# Nanobody variants against a HicB-like antitoxin domain protein

An arginine projecting from a β-strand, and met by two consecutive aspartates of the starting nanobody, was the most distinctive residue of the site. Other strand positions offered valine, leucine and isoleucine side chains and a second arginine. The target was a HicB-like antitoxin domain-containing protein from Candidatus Rokubacteria bacterium, and the binder was a 119-residue nanobody (VHH).

Target sequence: MPDDVEYKGWVIAAYSYPSDFGRWRPRAVVRIVAEGRLCIQAVPAPLDVTRATQEDAHAYAIEMAMKWIDEKG

Starting nanobody: QVQLQESGGGLVQAGGSLRLSCAASGYSLSDMDVAWYRQAPGKEREFVAAIFTPNKAYYADSVKGRFTISRDNAKNTVYLQMNSLKPEDTAVYYCAAYGDDEFDILDYWGQGTQVTVSS

Modelled complex:
Amino acid sequence: MPDDVEYKGWVIAAYSYPSDFGRWRPRAVVRIVAEGRLCIQAVPAPLDVTRATQEDAHAYAIEMAMKWIDEKG
Amino acid sequence: QVQLQESGGGLVQAGGSLRLSCAASGYSLSDMDVAWYRQAPGKEREFVAAIFTPNKAYYADSVKGRFTISRDNAKNTVYLQMNSLKPEDTAVYYCAAYGDDEFDILDYWGQGTQVTVSS
């Protein structure tokens, strides 16, 4: 689903993009508004990670972003 | 190259309204998160409102219910409708657009537009 995911106050969006041979690279952007500031951070997948469909890349990107947020906090 | 231009500022009486515009050239704002900030003399720049792609809006507590951020993709413009203005809203208002590349978020800023609210 392309809708934003809210997680621990962050707003996660998947921005997975095409790769070679019809595959997709997972990528997320995470955003938070806290203490009068907007923080936006890109969370790309490791370079060796691709998925066969945009849907699978999207799902991977969301989980990856949640892990990134957990490690930040 | 993304270029942003704010407009719509001016002098207004307390209780009045203004609509600010942030127009972009060089790239489409429809793929970008856009935020408004403001800075009064001698103060730090503070967040006012943001519109995340596609159209999710967020507001600072001090402006909720009074300000509305919106996007018109056909005009490549983001608006900030400011109602029930107060003297404490007096500031230079900046729009910022956040694009991304493979590894980073790139931010682009306008030059600002002055809003002055008289009591």
């Amino acid at each position: 689903m392309p809708d934003d995911v809210e997680y621990k106050g962050w707003v996660i969006a998947a921005y997975s993009y095409p790769s070679d041979f019809g595959r997709w690279r997972p990528r997320a952007v995470v955003r938070i508004v806290a203490e009068g500031r907007l923080c936006i951070q890109a969370v790309p997948a490791p370079l060796d990670v691709t998925r066969a469909t945009q849907e699978d890349a999207h799902a991977y990107a969301i989980e990856m972003a949640m892990k990134w947020i957990d490690e930040k906090g | 190259q993304v270029q942003l231009q704010e407009s719509g500022g001016g002098l207004v009486q307390a209780g009045g309204s203004l609509r600010l515009s942030c127009a972009a050239s060089g790239y489409s704002l429809s793929d970008m998160d856009v935020a408004w900030y403001r800075q009064a003399p001698g103060k730090e720049r503070e967040f006012v409102a943001a519109i995340f792609t596609p159209n999710k809006a967020y507001y600072a507590d001090s402006v909720k219910g009074r300000f509305t951020i919106s996007r018109d993709n056909a005009k490549n413009t983001v608006y900030l409708q400011m109602n029930s203005l107060k003297p404490e809203d007096t500031a230079v208002y900046y729009c910022a657009a956040y694009g991304d590349d493979e590894f980073d978020i790139l931010d682009y800023w306008g030059q600002g537009t002055q809003v002055t609210v008289s009591s």

All complexes were modeled, and all binding outcomes were predicted from them rather than measured. Numbering runs sequentially along each chain, not by an antibody scheme. Mutations were made in the parent, meaning the best binder at that point, and target residues are identified as such.

## Y98R

In silico, Y98R sharply lowered affinity for the target, and the parent was retained. Y98 in CDR3 had rested against target L38 and I40, whereas the variant could not be placed reliably. A flexible, charged arginine was probably a poor substitute for an aromatic ring on these aliphatic side chains.

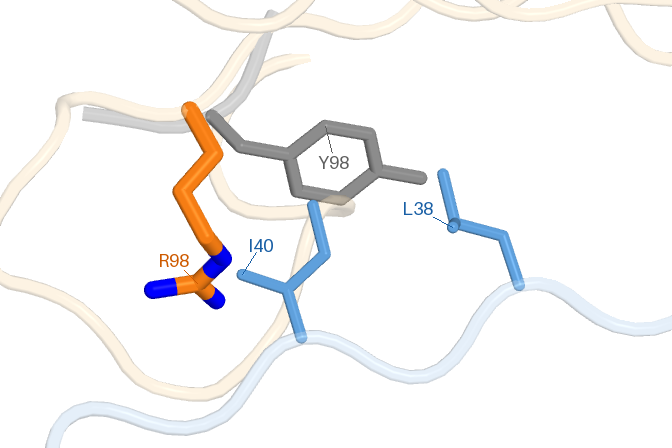
Y98R overlaid on the parent's pose near target L38 and I40, with the old side chain in gray, the new one in orange and target residues in blue. Dashes in these pictures mark polar contacts in a single prediction; the text follows the consensus of the predictions, so the two can differ.

## D33L/I105F

The predicted interaction between the target and the D33L/I105F variant suffered greatly, so neither mutation was kept. In the parent, D33 formed a salt bridge with target R31, and I105 lay against target V29, I40, Q41 and A42. No dependable binding mode emerged. Leucine cannot pair with a charge, and phenylalanine may have been too bulky, but the effects were not separated.

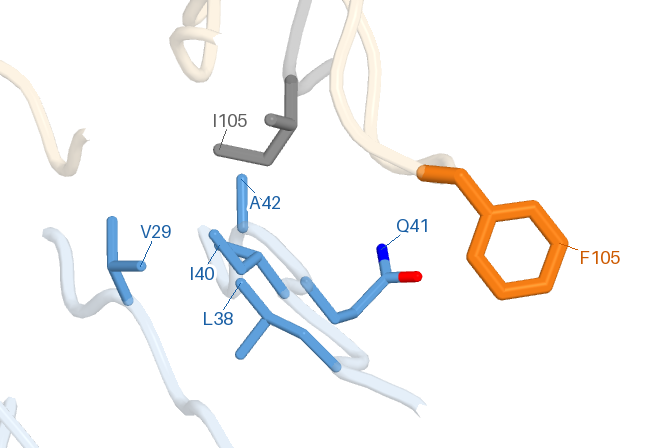
I105F overlaid on the parent's pose, with target V29, L38, I40, Q41 and A42.

## D33E/T53K

On this prediction, D33E/T53K would make binding weaker, and the parent stood. D33 had paired with target R31, and T53 had hydrogen-bonded to target Y15. The variant's position was too uncertain to assign contacts. Glutamate preserved the charge but lengthened its reach, while lysine added a positive charge on a face that met target R31. Either could have disturbed the fit.

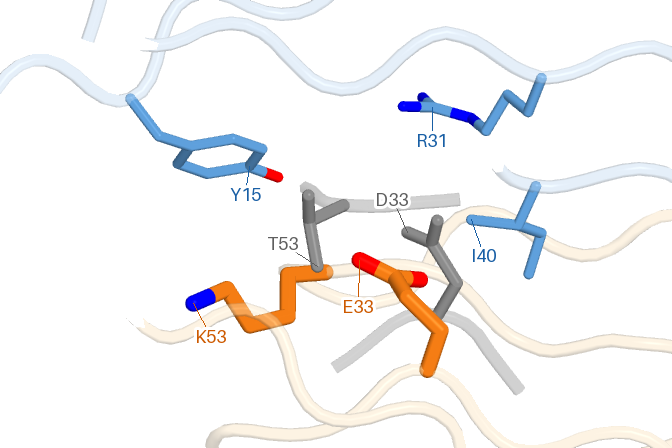
T53K and D33E with target Y15, R31 and I40.

## Y58G

Once Y58G was in the sequence, predicted affinity was higher, and this variant became the parent. Y58 in CDR2 had hydrogen-bonded to target E6 and contacted target V11, whereas glycine only grazed target V33.

New packing appeared elsewhere: framework F47 against target R37, A50 against target L38, and F52 against target I32. The hydrogen bonds from F47 to target G36 and from T53 to target Y15 were lost, as was the contact of I105 with target Q41. Removing the ring may have let the binder settle more closely onto the hydrophobic strands, outweighing these losses.

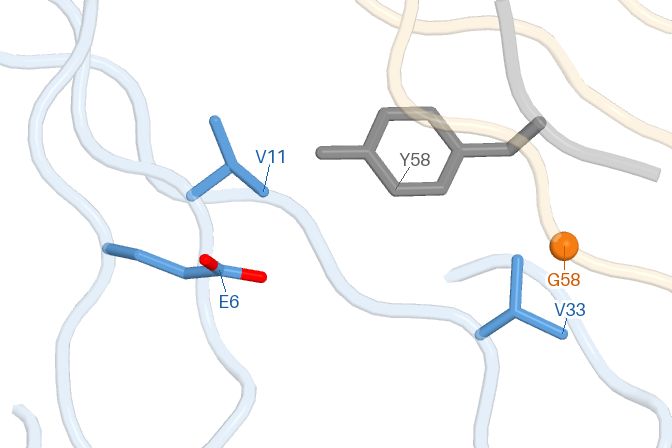
Y58G with target E6, V11 and V33.

## D33E/A50V/Y98F

Given D33E/A50V/Y98F, computed binding dropped steeply, and the variant was set aside. The parent used D33 to pair with target R31, A50 to contact target L38, and Y98 to cover target L38 and I40. Although each substitution was conservative, together they yielded no reliable complex, leaving the cause unresolved.

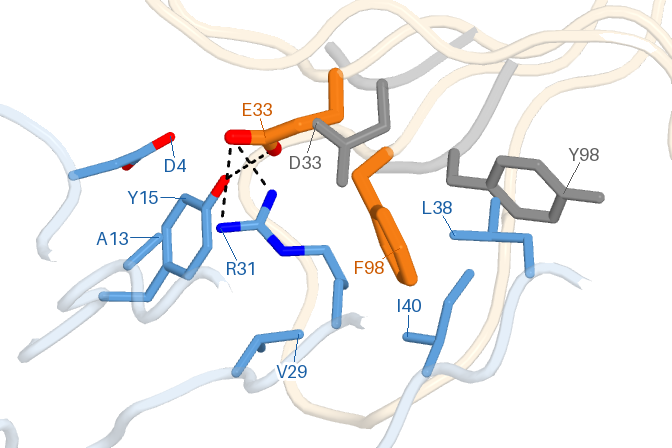
D33E and Y98F with target residues including R31, L38 and I40.

## P54N/F103Y

P54N/F103Y was predicted to make the nanobody bind better, and both mutations were carried forward. P54 in CDR2 had scarcely reached target D4. N54 made a backbone hydrogen bond to that residue, hydrogen-bonded to target E6, and packed against target D4 and V11. Nearby, K56 gained a hydrogen bond to the backbone of target G9.

Position 103 remained at the fringe of target R27 with either ring. The contacts therefore suggested that asparagine, a neutral hydrogen-bond donor, suited the acidic patch, although it was not tested alone.

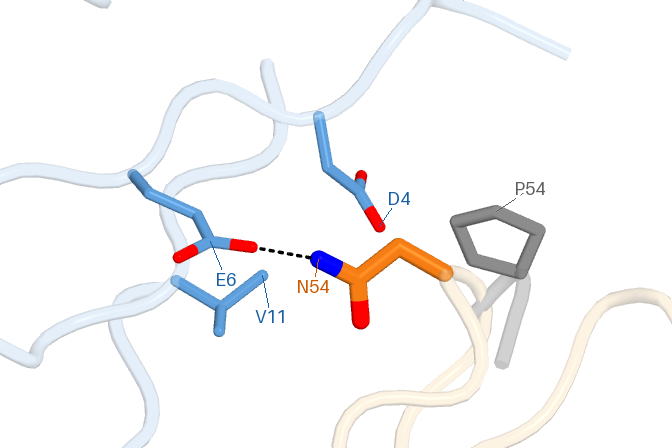
P54N with target D4, E6 and V11.

## D31N/D100N/D101T

In silico, D31N/D100N/D101T left affinity about the same, and the parent was kept. Residue 31 still only brushed target M1 and Y15, and T101 preserved the backbone hydrogen bond to target R27. N100 stayed against target Y15 but lost the salt bridge to target R27. That charge pair apparently contributed little, unless the other mutations offset its loss.

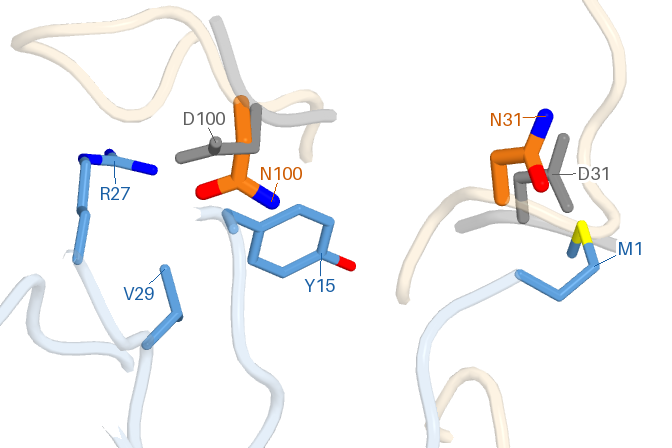
D100N and D31N with target M1, Y15, R27 and V29.

## N54S/G58K

The modeled interaction between the target and the N54S/G58K variant suffered, and the pair was dropped. S54 still contacted and hydrogen-bonded to target D4, but no longer engaged target E6 or V11. K58 made only glancing contacts.

A50 and F52 lost packing against target L38 and I32, respectively, and T53 switched its hydrogen bond from target D4 to Y15. New hydrogen bonds from Y37 and F47 to the target backbone did not compensate. Serine may have been too short, or a side chain at 58 may have partly reversed the fit allowed by glycine.

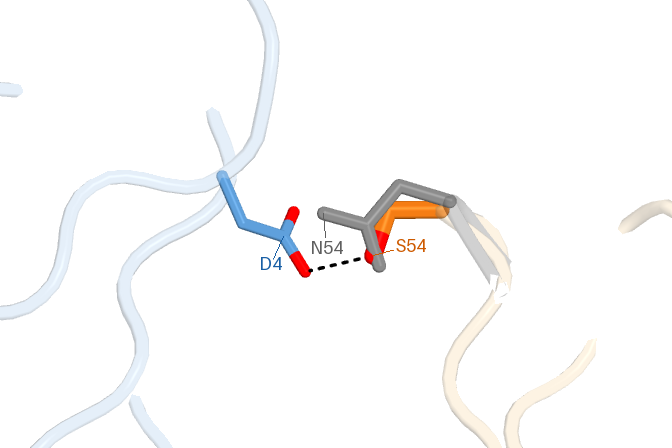
N54S beside target D4, with the parent overlaid on the variant's pose.

## D104E

On this prediction, D104E would make binding essentially no different, and it was not adopted at this step. Both aspartate and glutamate lay at the margin of target R27, so the extra methylene in CDR3 presumably had little to act on.

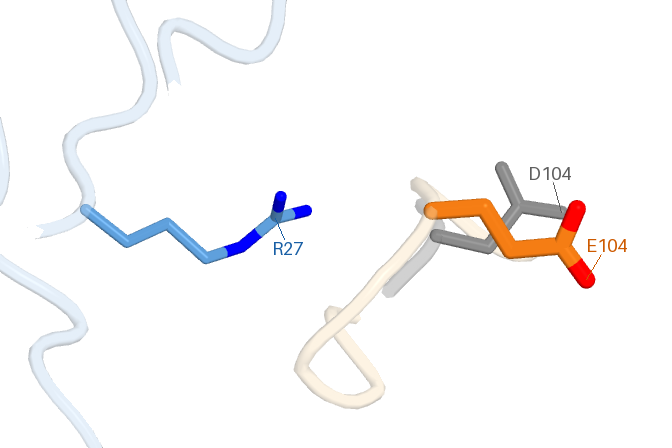
D104E with target R27.

## Y98W/D100L

With Y98W/D100L in the sequence, expected affinity was lower, and the parent remained. W98 covered target L38 and I40 as tyrosine had. L100 kept contact with target Y15 and reached target V29, but gave up the salt bridge to target R27, while E102 lost its packing against target Y17. Since the D100N-containing variant had tolerated losing that bridge, tryptophan's bulk or leucine's nonpolar character seemed a likelier cause than charge alone.

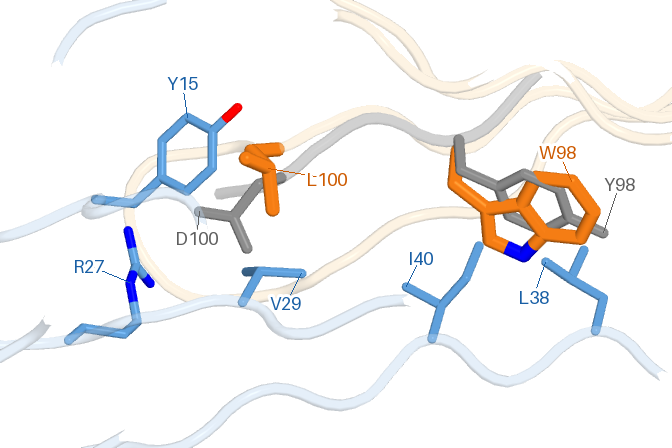
D100L and Y98W with target Y15, R27, V29, L38 and I40.

## D31L/F52Y

Given D31L/F52Y, predicted binding fell sharply, and the variant was discarded. D31 had been peripheral, but F52 in CDR2 had nestled among target V11, R31, I32, V33 and L38. The variant had no well-defined placement. Burying a hydroxyl in that largely nonpolar cluster could have been costly, though D31L may also have contributed.

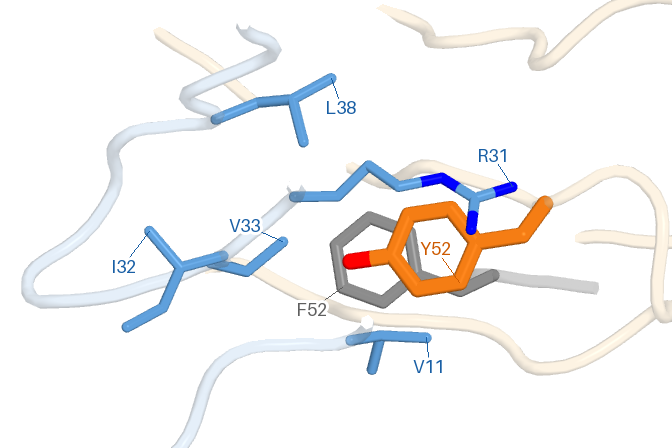
F52Y with target V11, R31, I32, V33 and L38.

## D31F/N54G/I105L

D31F/N54G/I105L was predicted to make the nanobody bind worse, and it was not retained. F31 found no lasting partner, and G54 kept only the backbone hydrogen bond to target D4. L105 contacted target I40 but no longer target Q41 or A42, suggesting that side-chain branching mattered there.

K56 traded its hydrogen bond to target G9 for packing against target E6, and Y103 gained a backbone hydrogen bond to target R27. F47 and F52 each lost some packing. Thinner contact in both CDR2 and CDR3 plausibly explained the decline.

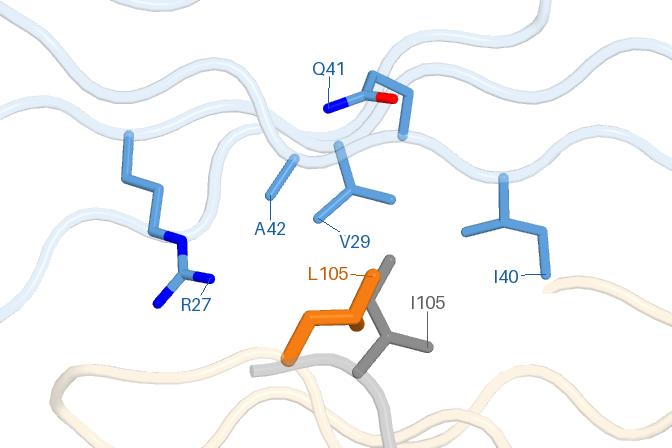
I105L with target R27, V29, I40, Q41 and A42.

## D33S/N54D/E102H

In silico, D33S/N54D/E102H lowered affinity, leaving the parent in place. S33 lost the salt bridge to target R31. D54 took it over, but sat close to the like charge of target D4 and lacked asparagine's hydrogen bonds. H102 kept the backbone hydrogen bond to target R27 while losing target Y17, and F52 came away from target V11 and I32. The relocated salt bridge apparently could not offset the repulsion and lost packing.

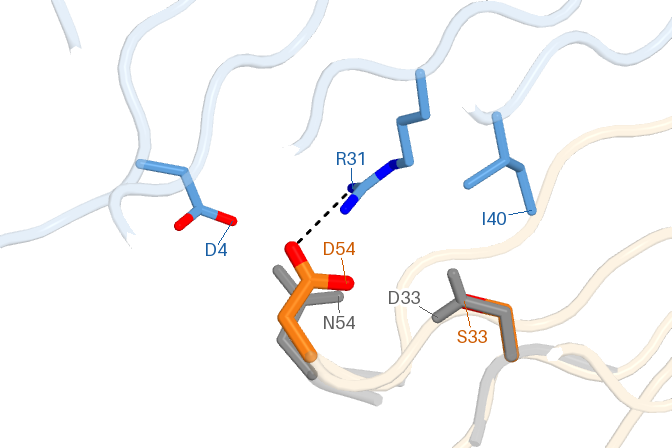
N54D and D33S near target D4, R31 and I40, with the parent overlaid on the variant's pose.

## A50V/Y98N/D100S

The computed interaction between the target and the A50V/Y98N/D100S variant suffered, so the parent was kept. V50 still contacted target L38, but N98 and S100 made no persistent contacts, and E102 disengaged from target Y17 and R27. D104 and L106 gained packing against target A42 and I40, respectively. The small polar side chains at 98 and 100 probably left CDR3 less well anchored.

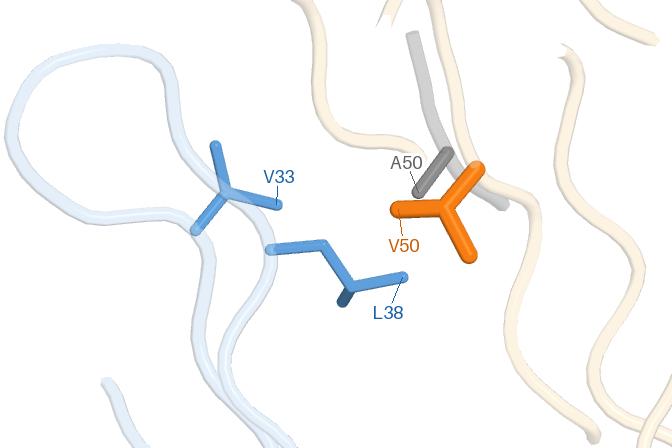
A50V with target V33 and L38.

## F52Y/K56H/E102Y

On this prediction, F52Y/K56H/E102Y would make binding far weaker, and it was rejected. In the parent, F52 occupied the hydrophobic cluster and E102 lay against target Y17. K56 formed a salt bridge with target E6 and also engaged target G9 and V11. No trustworthy complex was obtained. The recurrence of F52Y in a large loss cast suspicion on its hydroxyl, although a mostly neutral histidine would also weaken the charge pair.

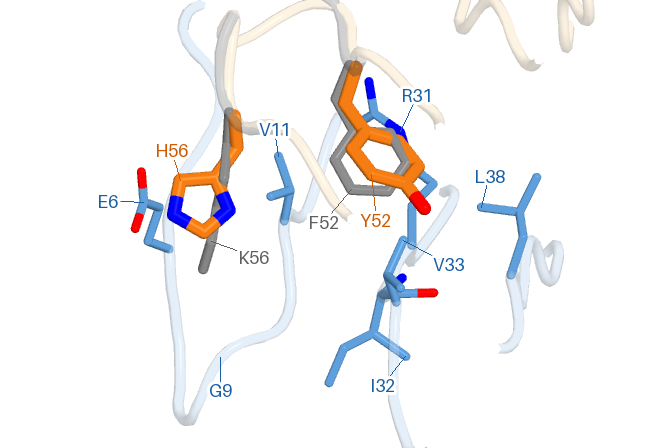
F52Y and K56H overlaid on the parent's pose, with target residues including E6, G9, V11 and L38.

## D101T/E102P/D104E

Once D101T/E102P/D104E was in the sequence, predicted affinity was higher, and all three mutations were kept. T101 and P102 preserved the backbone hydrogen bonds to target R27, P102 still lay against target Y17, and E104 remained peripheral. D100 gained packing against target V29, but the contacts otherwise explained little.

D104E alone and D101T in combination had appeared neutral. Proline may therefore have stiffened CDR3 in a suitable conformation, though its effect was not isolated.

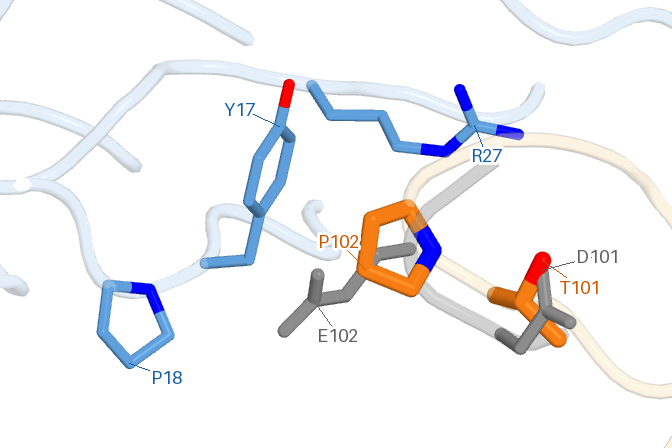
E102P and D101T with target Y17, P18 and R27.

## P54N/Y58G/D101T/E102P/F103Y/D104E

The best design overall carried these six mutations. It was predicted to bind far better than the starting nanobody, and its interface was modeled with confidence.

Final nanobody: QVQLQESGGGLVQAGGSLRLSCAASGYSLSDMDVAWYRQAPGKEREFVAAIFTNNKAGYADSVKGRFTISRDNAKNTVYLQMNSLKPEDTAVYYCAAYGDTPYEILDYWGQGTQVTVSS

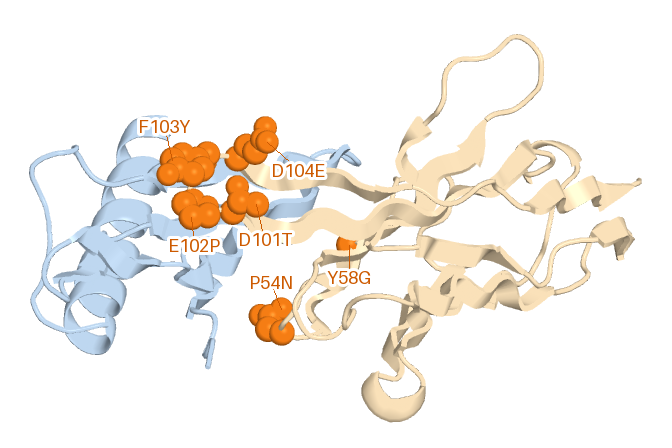
The final complex, with the target in pale blue, the binder in pale orange and side chains that differ from the start as orange spheres.

The predictions favored a closely fitted hydrophobic center, with F47, A50, F52, Y98 and I105 covering the strands around target V33, L38 and I40, and glycine leaving room at 58. Around it they favored matched polar groups: aspartate at 33 for target R31, threonine at 53 and neutral asparagine at 54 near target D4, and lysine at 56 for target E6. In CDR3, backbone hydrogen bonds from 101 and 102 to target R27 needed no acidic side chains, and threonine and proline served well there.

The clearest change to avoid was arginine at 98. Tyrosine at 52, an acid at 54, and the other tested replacements of D33, N54, Y98 and I105 were also disfavored, although only ever in combination with other mutations.